Engineer: The target is a SIMPL domain-containing protein from Methylobacterium.

Target sequence: MESVGQVREMLAPDRAGIALRIEATGATAEAASRSLAAKVNRVLGVVTAAGIAEADTESDGPTVQELYETVRDERGREQIEKRRRTGYSAAYGLTLTTSNLAGLPELLPRLSEAEGLVSGVEFSLSDARSRLLALEERAVKDALERAGRLIAASGARPGRILAIAIPGDEGMDMRRAGRPMKAAAPAADREIRLPIRPGRITIEARVSVTVEIVAP

Starting minibinder: SDDFEFSFRRGNQRFEIEIDADDDEEEVQDTLFDLVQFVFNFGNYPRFKEQLEEALRNIKRVIRRMDLPEERRREFLRFLDFLLEQLRRR

Predicted structure:
């Protein structure tokens, strides 16, 4: 007999990931880099003041590139052979992780004021893997209990567990970005406004078990 | 009495944000976290962007009237101004 267990849990996040981009320009690569370094130091000062350890920061860069404009003739046509360098751009990326969610309303504006451009904020669970494992265990127990009850109701006895199937590396859905929020509606023929908390994280486990049926 | 409620649809899903002048500090903070997700995940869609901007302005009005410690009120208003700036950049 095959039985399916499915368990889901909605949890408040306990961590936030903050993606930052820091940019500067200058007439020379050295000027752009110096301006960038000054901005990075101000942003890191805010990060340190917020109690975020160096181990909870990741960096990408710095990078420096030339800026160009295309020269146009008096008729407005682009002259591809005549590109003029207008300066240099320098950029630096930072990714921060914090468990101090209550501090975000102060932190995020201060990062922006220090010229750290906030490009994204993602909420997560620090113990997501251990919670998924616990949900999978519950799903197996539920599937086995259901199989046992149904086999007993037929007048038979449950035998050996022949198989346990868990979806491969699909894993849990830890993110809400790019996925629709679904509101539970008690009646399909009525307009009901249900509050949705997009900061909640859903963890779901689904397992299939196969149990031998044994005659009495 | 002095509350604000905002809702919008994306496909078959309905999203709702509510704030009440009687909310406590923790409830306001939870609302602000929901707004972060809306701004960064839905702020790129023009029809939602306009609705989100209006919602943020209305939430600011409610927060100005709430019984909050002045330091916390200033922090929340500053954060809402930050979110408005993020929407305008998108």
């Amino acid at each position: 007999m095959e039985s399916v267990g499915q368990v889901r849990e909605m949890l408040a996040p306990d961590r936030a990931g903050i993606a930052l981009r820091i940019e500067a320009t200058g007439a020379t690569a050295e000027a752009a880099s110096r301006s960038l370094a000054a901005k990075v130091n101000r942003v890191l000062g805010v990060v340190t003041a917020a109690g975020i350890a160096e181990a909870d920061t990741e960096s990408d860069g710095p990078t420096v590139q030339e800026l160009y404009e295309t020269v146009r003739d008096e008729r407005g046509r682009e002259q591809i052979e005549k590109r003029r360098r207008t300066g240099y751009s320098a950029a630096y990326g930072l990714t921060l992780t914090t468990s101090n969610l209550a501090g975000l309303p102060e932190l995020l504006p201060r990062l922006s004021e220090a010229e750290g451009l906030v490009s994204g904020v993602e909420f997560s669970l620090s113990d997501a893997r251990s919670r998924l494992l616990a949900l999978e265990e519950r799903a197996v127990k539920d599937a086995l209990e259901r199989a046992g009850r149904l086999i007993a109701a037929s007048g038979a006895r449950p035998g050996r567990i022949l198989a346990i199937a868990i979806p491969g590396d699909e894993g849990m859905d830890m993110r809400r970005a790019g996925r629709p929020m679904k509101a539970a509606a008690p009646a399909a023929d009525r307009e009901i406004r249900l509050p949705i908390r997009p900061g909640r994280i859903t963890i779901e486990a689904r397992v299939s078990v196969t149990v031998e049926i044994v005659a009495p | 009495s002095d509350d604000f409620e905002f809702s919008f649809r994306r496909g078959n899903q309905r999203f709702e944000i509510e704030i009440d002048a009687d909310d406590d500090e923790e409830e306001v903070q939870d609302t602000l976290f929901d707004l972060v997700q809306f701004v960064f995940n839905f702020g790129n869609y023009p029809r939602f962007k306009e609705q989100l901007e209006e919602a943020l302005r209305n939430i600011k009005r409610v927060i100005r009237r709430m019984d909050l410690p002045e330091e916390r009120r200033r922090e929340f208003l500053r954060f809402l101004d930050f979110l408005l700036e993020q929407l305008r950049r998108r």

Analyst: All structures and effects of sequence changes here are computed predictions, not measurements.

Engineer: Is V36I, in the binder's first helix, predicted to enhance affinity, reduce it or leave it alone?

Analyst: To enhance it greatly, making this variant the current lead. Val36 touches the target's Val121 and Phe123. In a shifted pose, Ile36 keeps Val121 and trades Phe123 for Leu104 and Leu108, so its extra carbon probably fills this hydrophobic patch better. New hydrogen bonds from the binder's Asn41, Gln86 and Arg90 may also help.

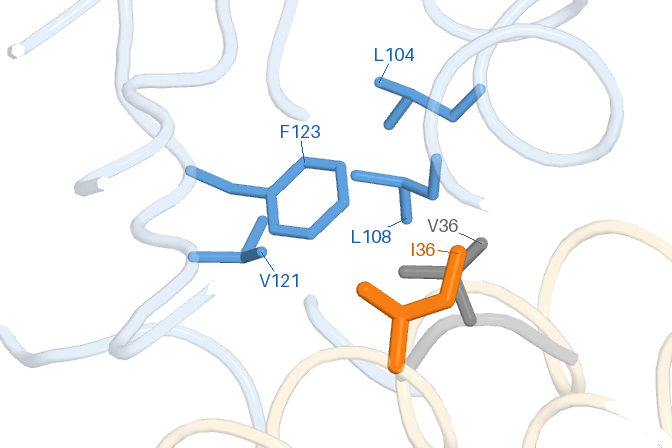
V36I with target Leu104, Leu108, Val121 and Phe123, showing the old side chain in gray, the new in orange and target residues in blue. The close-ups each come from a single predicted structure, whose polar contacts are dashed; the text goes by what most predictions agree on, which may be fewer bonds.

Engineer: Does F15Y in the second strand, with F82T in the third helix, outperform the current lead?

Analyst: No, predicted binding is far weaker, and the variant cannot be placed reliably. In the current lead, Phe15 has no stable contact, while Phe82 lies against the target's Leu108, Pro109 and Ser112. Swapping that ring for a small, polar threonine is the likelier cause, though the changes aren't separated.

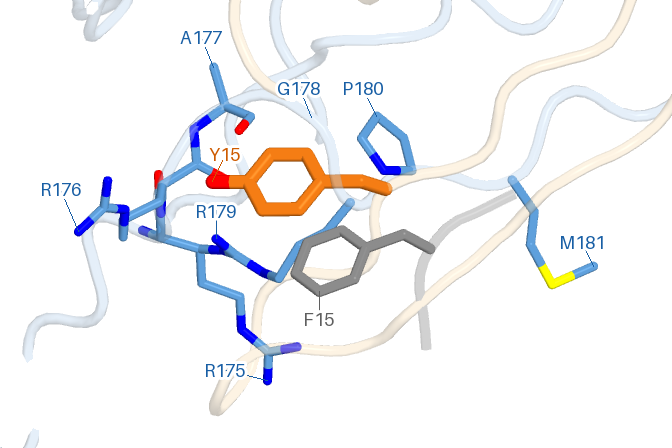
F15Y overlaid on the earlier pose, beside target Arg175 through Met181.

Engineer: Does binding go down after Q37N, F38M and F40P in the first helix?

Analyst: Yes, it is predicted to fall sharply, leaving no dependable pose. Beforehand, binder Gln37 meets target Phe123, binder Phe38 has no regular partner, and binder Phe40 covers target Val118, Gly120 and Val121. Proline removes that cover and tends to disrupt helices, making it the main suspect.

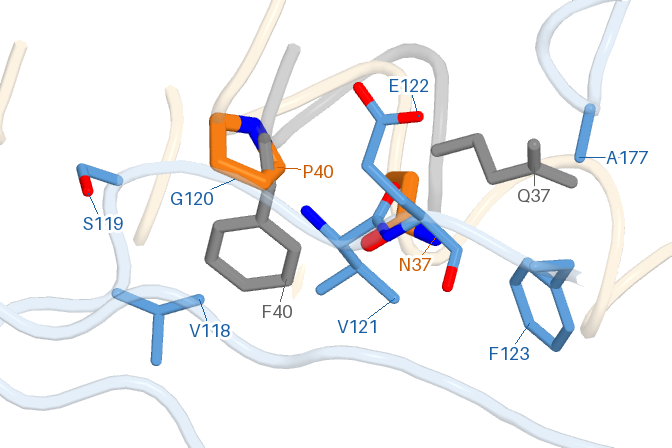
Q37N and F40P overlaid on the earlier pose, near target Val118 through Phe123.

Engineer: How would you classify R10H in the first strand together with T31V in the first helix?

Analyst: As enhancing predicted affinity, so both join the current lead. Neither position holds a target contact before or after, and binder Ile36 loses touch with target Leu104. The contacts don't explain this gain.

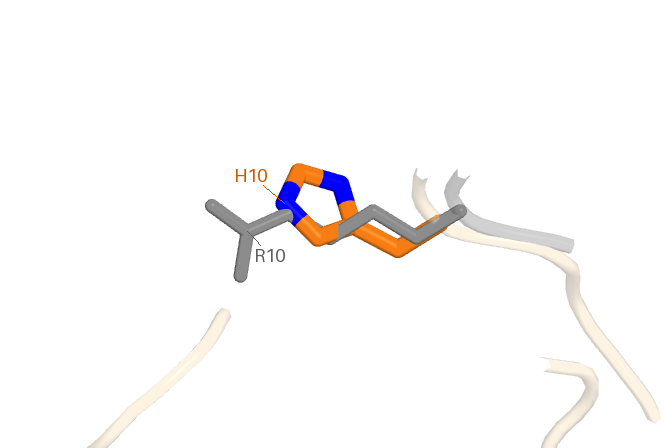
R10H, with the old binder overlaid on the new pose and no target residue close enough to draw.

Engineer: Does the variant with Q29F, F40S and F82V beat the current lead?

Analyst: No, it is expected to bind far worse, and its placement is uncertain. Gln29, in the binder's first helix, only grazes target Ala102. The binder's Phe40 and Phe82, however, cover the target strand around Val118 and the helix around Pro109. Serine and valine are probably too small to replace them, although no change is isolated.

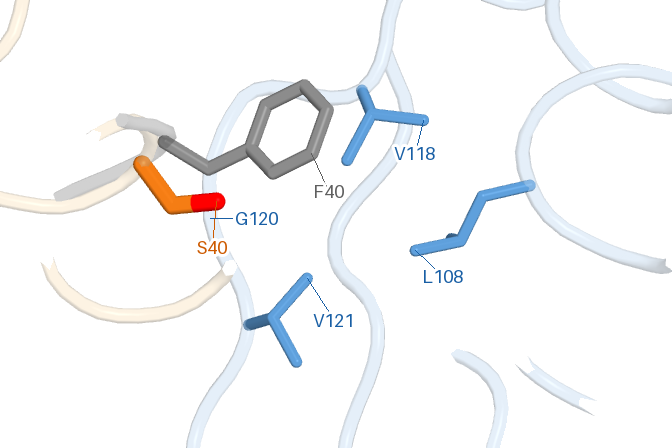
F40S overlaid on the earlier pose, with target Leu108, Val118, Gly120 and Val121.

Engineer: With N12L in a loop and F79G in the third helix, does binding drop?

Analyst: Yes, steeply, in the prediction. Binder Asn12 brushes target Glu191, whereas Leu12 meets target Asp189. Binder Phe79 rests on the target's Pro105, Leu108 and Pro109, but glycine only skims the prolines. The pose moves and hydrogen bonds disappear elsewhere. Glycine may cost both packing and helix stability.

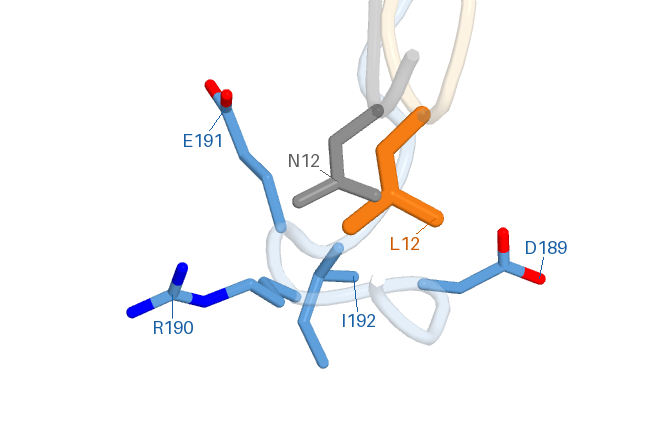
N12L near target Asp189 through Ile192, with the old binder overlaid on the new pose.

Engineer: Is Q37F enhancing, neutral or detrimental?

Analyst: Detrimental to predicted affinity. Binder Gln37 touches target Phe123, while the new ring meets target Pro198 instead. Binder Asp34 gains a salt bridge to target Arg197, but that doesn't compensate. A rigid ring may be too bulky here.

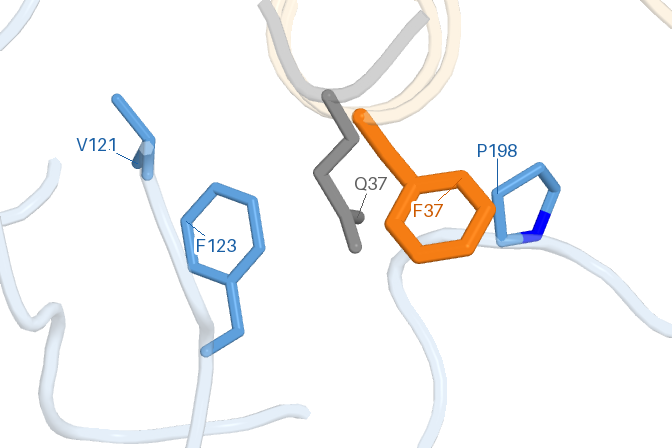
Q37F with target Val121, Phe123 and Pro198.

Engineer: Do F33L and Q37A in the first helix, plus R90M at the binder's end, outperform the current lead?

Analyst: Yes, modelled binding improves, and all three are carried forward. Leu33 keeps the target's Leu101 and exchanges Phe123 for Leu104. Ala37 retains target Phe123 and adds Pro198. Met90 loses arginine's hydrogen bond to the backbone of target Val118. As the pose shifts, binder Leu32 reaches target Pro105, and binder Ile36 gains target Leu104 and Phe123. Smaller side chains may let the helix settle better, but the credit belongs to the group.

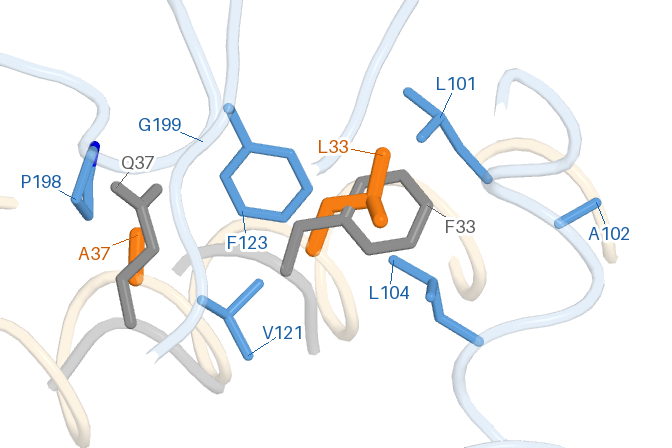
F33L and Q37A with target residues including Leu101, Leu104, Phe123 and Pro198.

Engineer: Does binding fall with Q13E in the second strand, N41Q in the first helix and F79A?

Analyst: No, it is predicted to stay about level, so the current lead stands. Glu13 has less contact with target Ile196 than glutamine does, and binder position 41 has no stable partner either way. Ala79 keeps target Pro105 but loses Pro109. The ring at 79 thus looks dispensable here, suggesting that the earlier loss involves glycine's flexibility or the accompanying N12L.

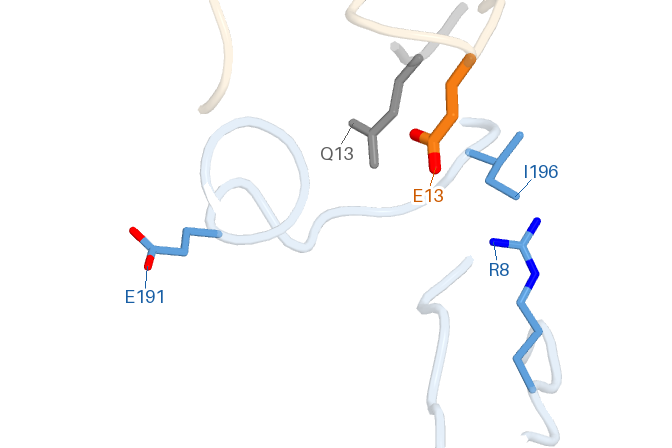
Q13E with target Arg8, Glu191 and Ile196.

Engineer: How do you classify I36M?

Analyst: Detrimental to computed affinity. Methionine keeps the target's Leu104, Val121 and Phe123 but misses Leu108, and binder Arg14 loses its backbone hydrogen bond with target Ile196. Isoleucine seems to suit this patch better than either shorter valine or flexible, unbranched methionine.

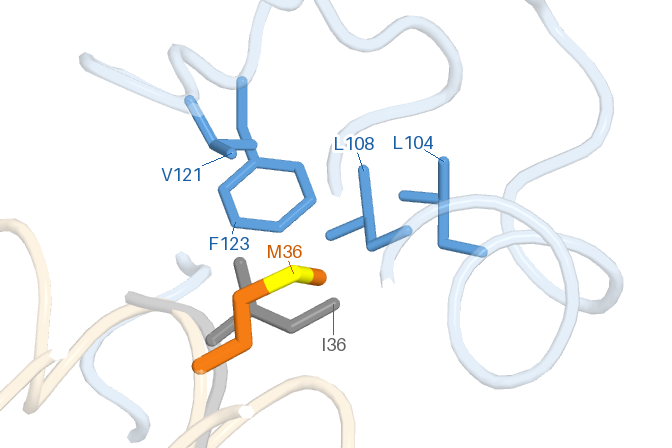
I36M with target Leu104, Leu108, Val121 and Phe123.

Engineer: Does A37S outperform the current lead?

Analyst: No, they are predicted to bind alike, and alanine stays. Serine keeps target Pro198 and loses Phe123, while binder Gln29 gains a hydrogen bond to the backbone of target Ala102. Small size may matter more here than polarity.

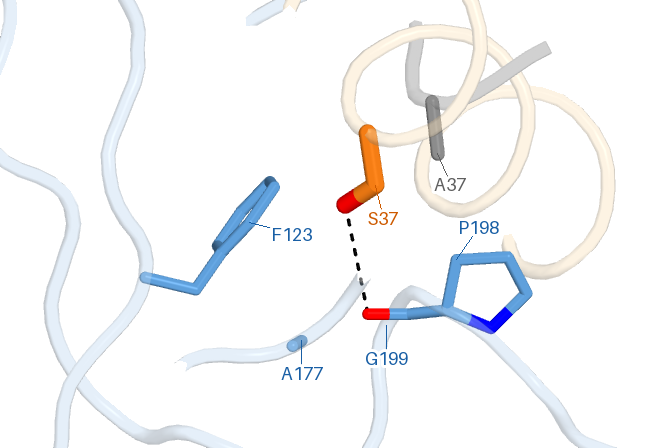
A37S with target Phe123, Ala177, Pro198 and Gly199.

Engineer: Does binding weaken after F40I?

Analyst: Yes, the predicted loss is large. Isoleucine still reaches the target's Val118, Gly120 and Val121, but not Ser119. The binder's Gln86 and Arg89 also lose their hold on that strand. A flat ring probably covers the backbone around glycine better than a branched side chain can.

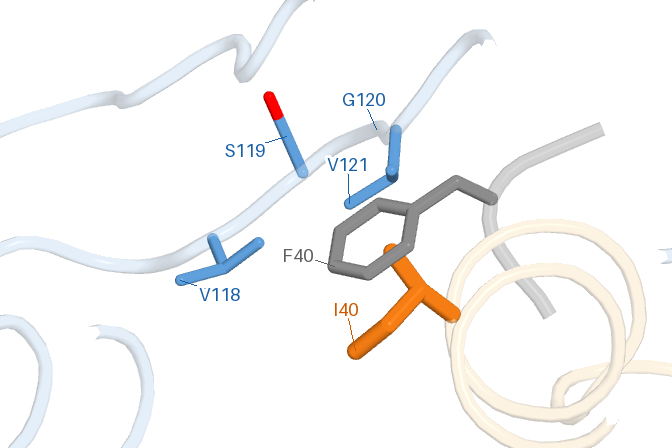
F40I with target Val118 through Val121.

Engineer: Are Q29N and F38K together enhancing, neutral or detrimental?

Analyst: Detrimental, by prediction. Asn29 gives up a faint contact with target Ala102, and Lys38 loses the ring's contact with target Pro198. The pose shifts, and the binder's second strand lets go of target Ile196. Aromatic rings pair well with proline, so F38K is the more plausible cause.

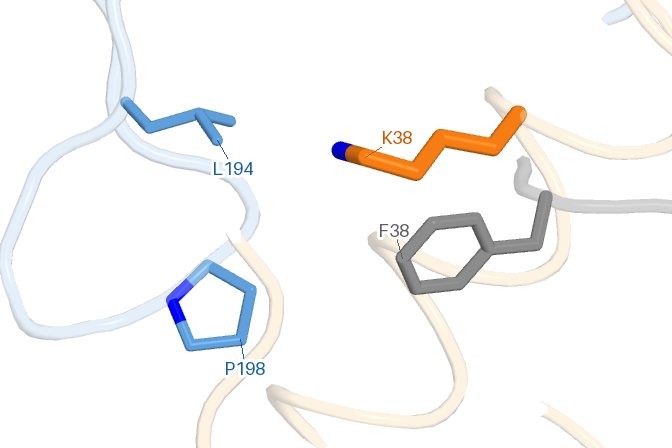
F38K with target Leu194 and Pro198.

Engineer: Does D34W with A37R, both in the first helix, beat the current lead?

Analyst: No, expected binding is weaker. Trp34 keeps target Pro198 but loses aspartate's hydrogen bond to the backbone of target Gly199. Arg37 keeps target Phe123 but loses Pro198. The added bulk may explain why the pose moves, though either change could be responsible.

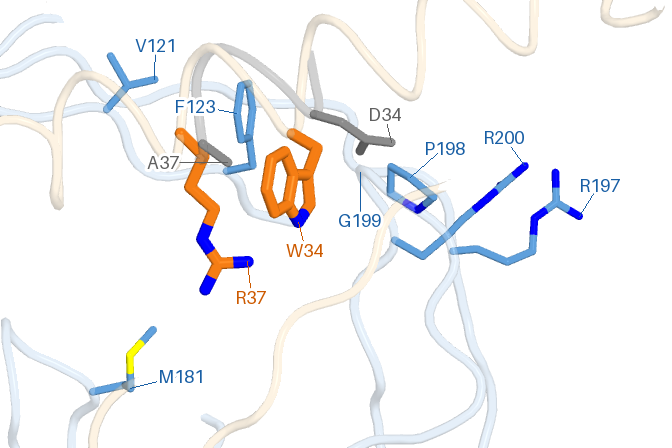
D34W and A37R with target residues including Phe123, Arg197, Pro198 and Gly199.

Engineer: Does binding go down with Q13E alone?

Analyst: No, predicted binding holds roughly level, and the change isn't kept. Glu13 loses glutamine's contact with target Ile196, which suggests that this contact contributes little.

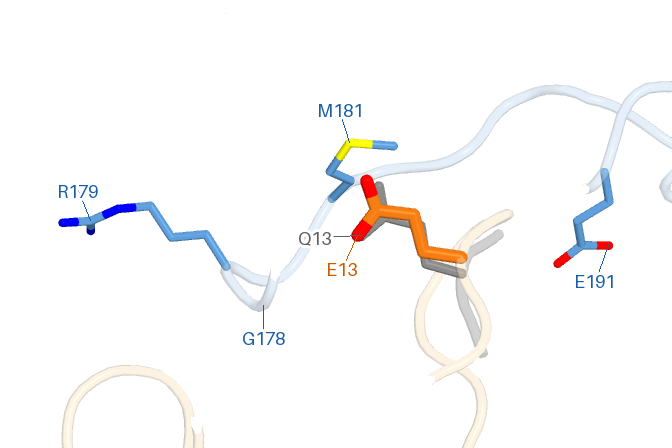
Q13E near target Gly178, Arg179, Met181 and Glu191, with the old binder overlaid on the new pose.

Engineer: Which design is best overall?

Analyst: The one carrying R10H, T31V, F33L, V36I, Q37A and R90M. It is predicted to bind far better than the start, with a confidently modelled interface.

Final sequence: SDDFEFSFRHGNQRFEIEIDADDDEEEVQDVLLDLIAFVFNFGNYPRFKEQLEEALRNIKRVIRRMDLPEERRREFLRFLDFLLEQLRRM

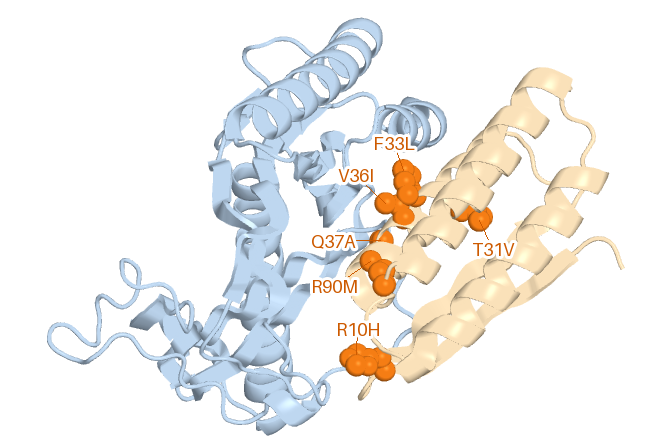
The final complex, with the target pale blue, the binder pale orange and side chains that differ from the start as orange spheres.

Engineer: What does this target want from a binder?

Analyst: The predictions favor a closely fitted hydrophobic face. On the binder's first helix, that means isoleucine at 36 against the target's Leu104, Leu108, Val121 and Phe123, and phenylalanine at 40 over target Val118 through Val121. They also favor a small residue at 37, with alanine and serine comparable.

Support for the binder's Leu33, Asp34, Phe38 and Phe82 comes only from combined changes. It points to leucine near target Leu101, a hydrogen bond to target Gly199, and rings against target Pro198 and Pro109. Binder position 13 tolerates glutamate, and 79 appears to tolerate alanine.

The predictions argue against losing the ring at 40, methionine at 36 and bulky residues at 37. Less directly, they discourage shrinking position 82 or putting proline or glycine into the contacting helices.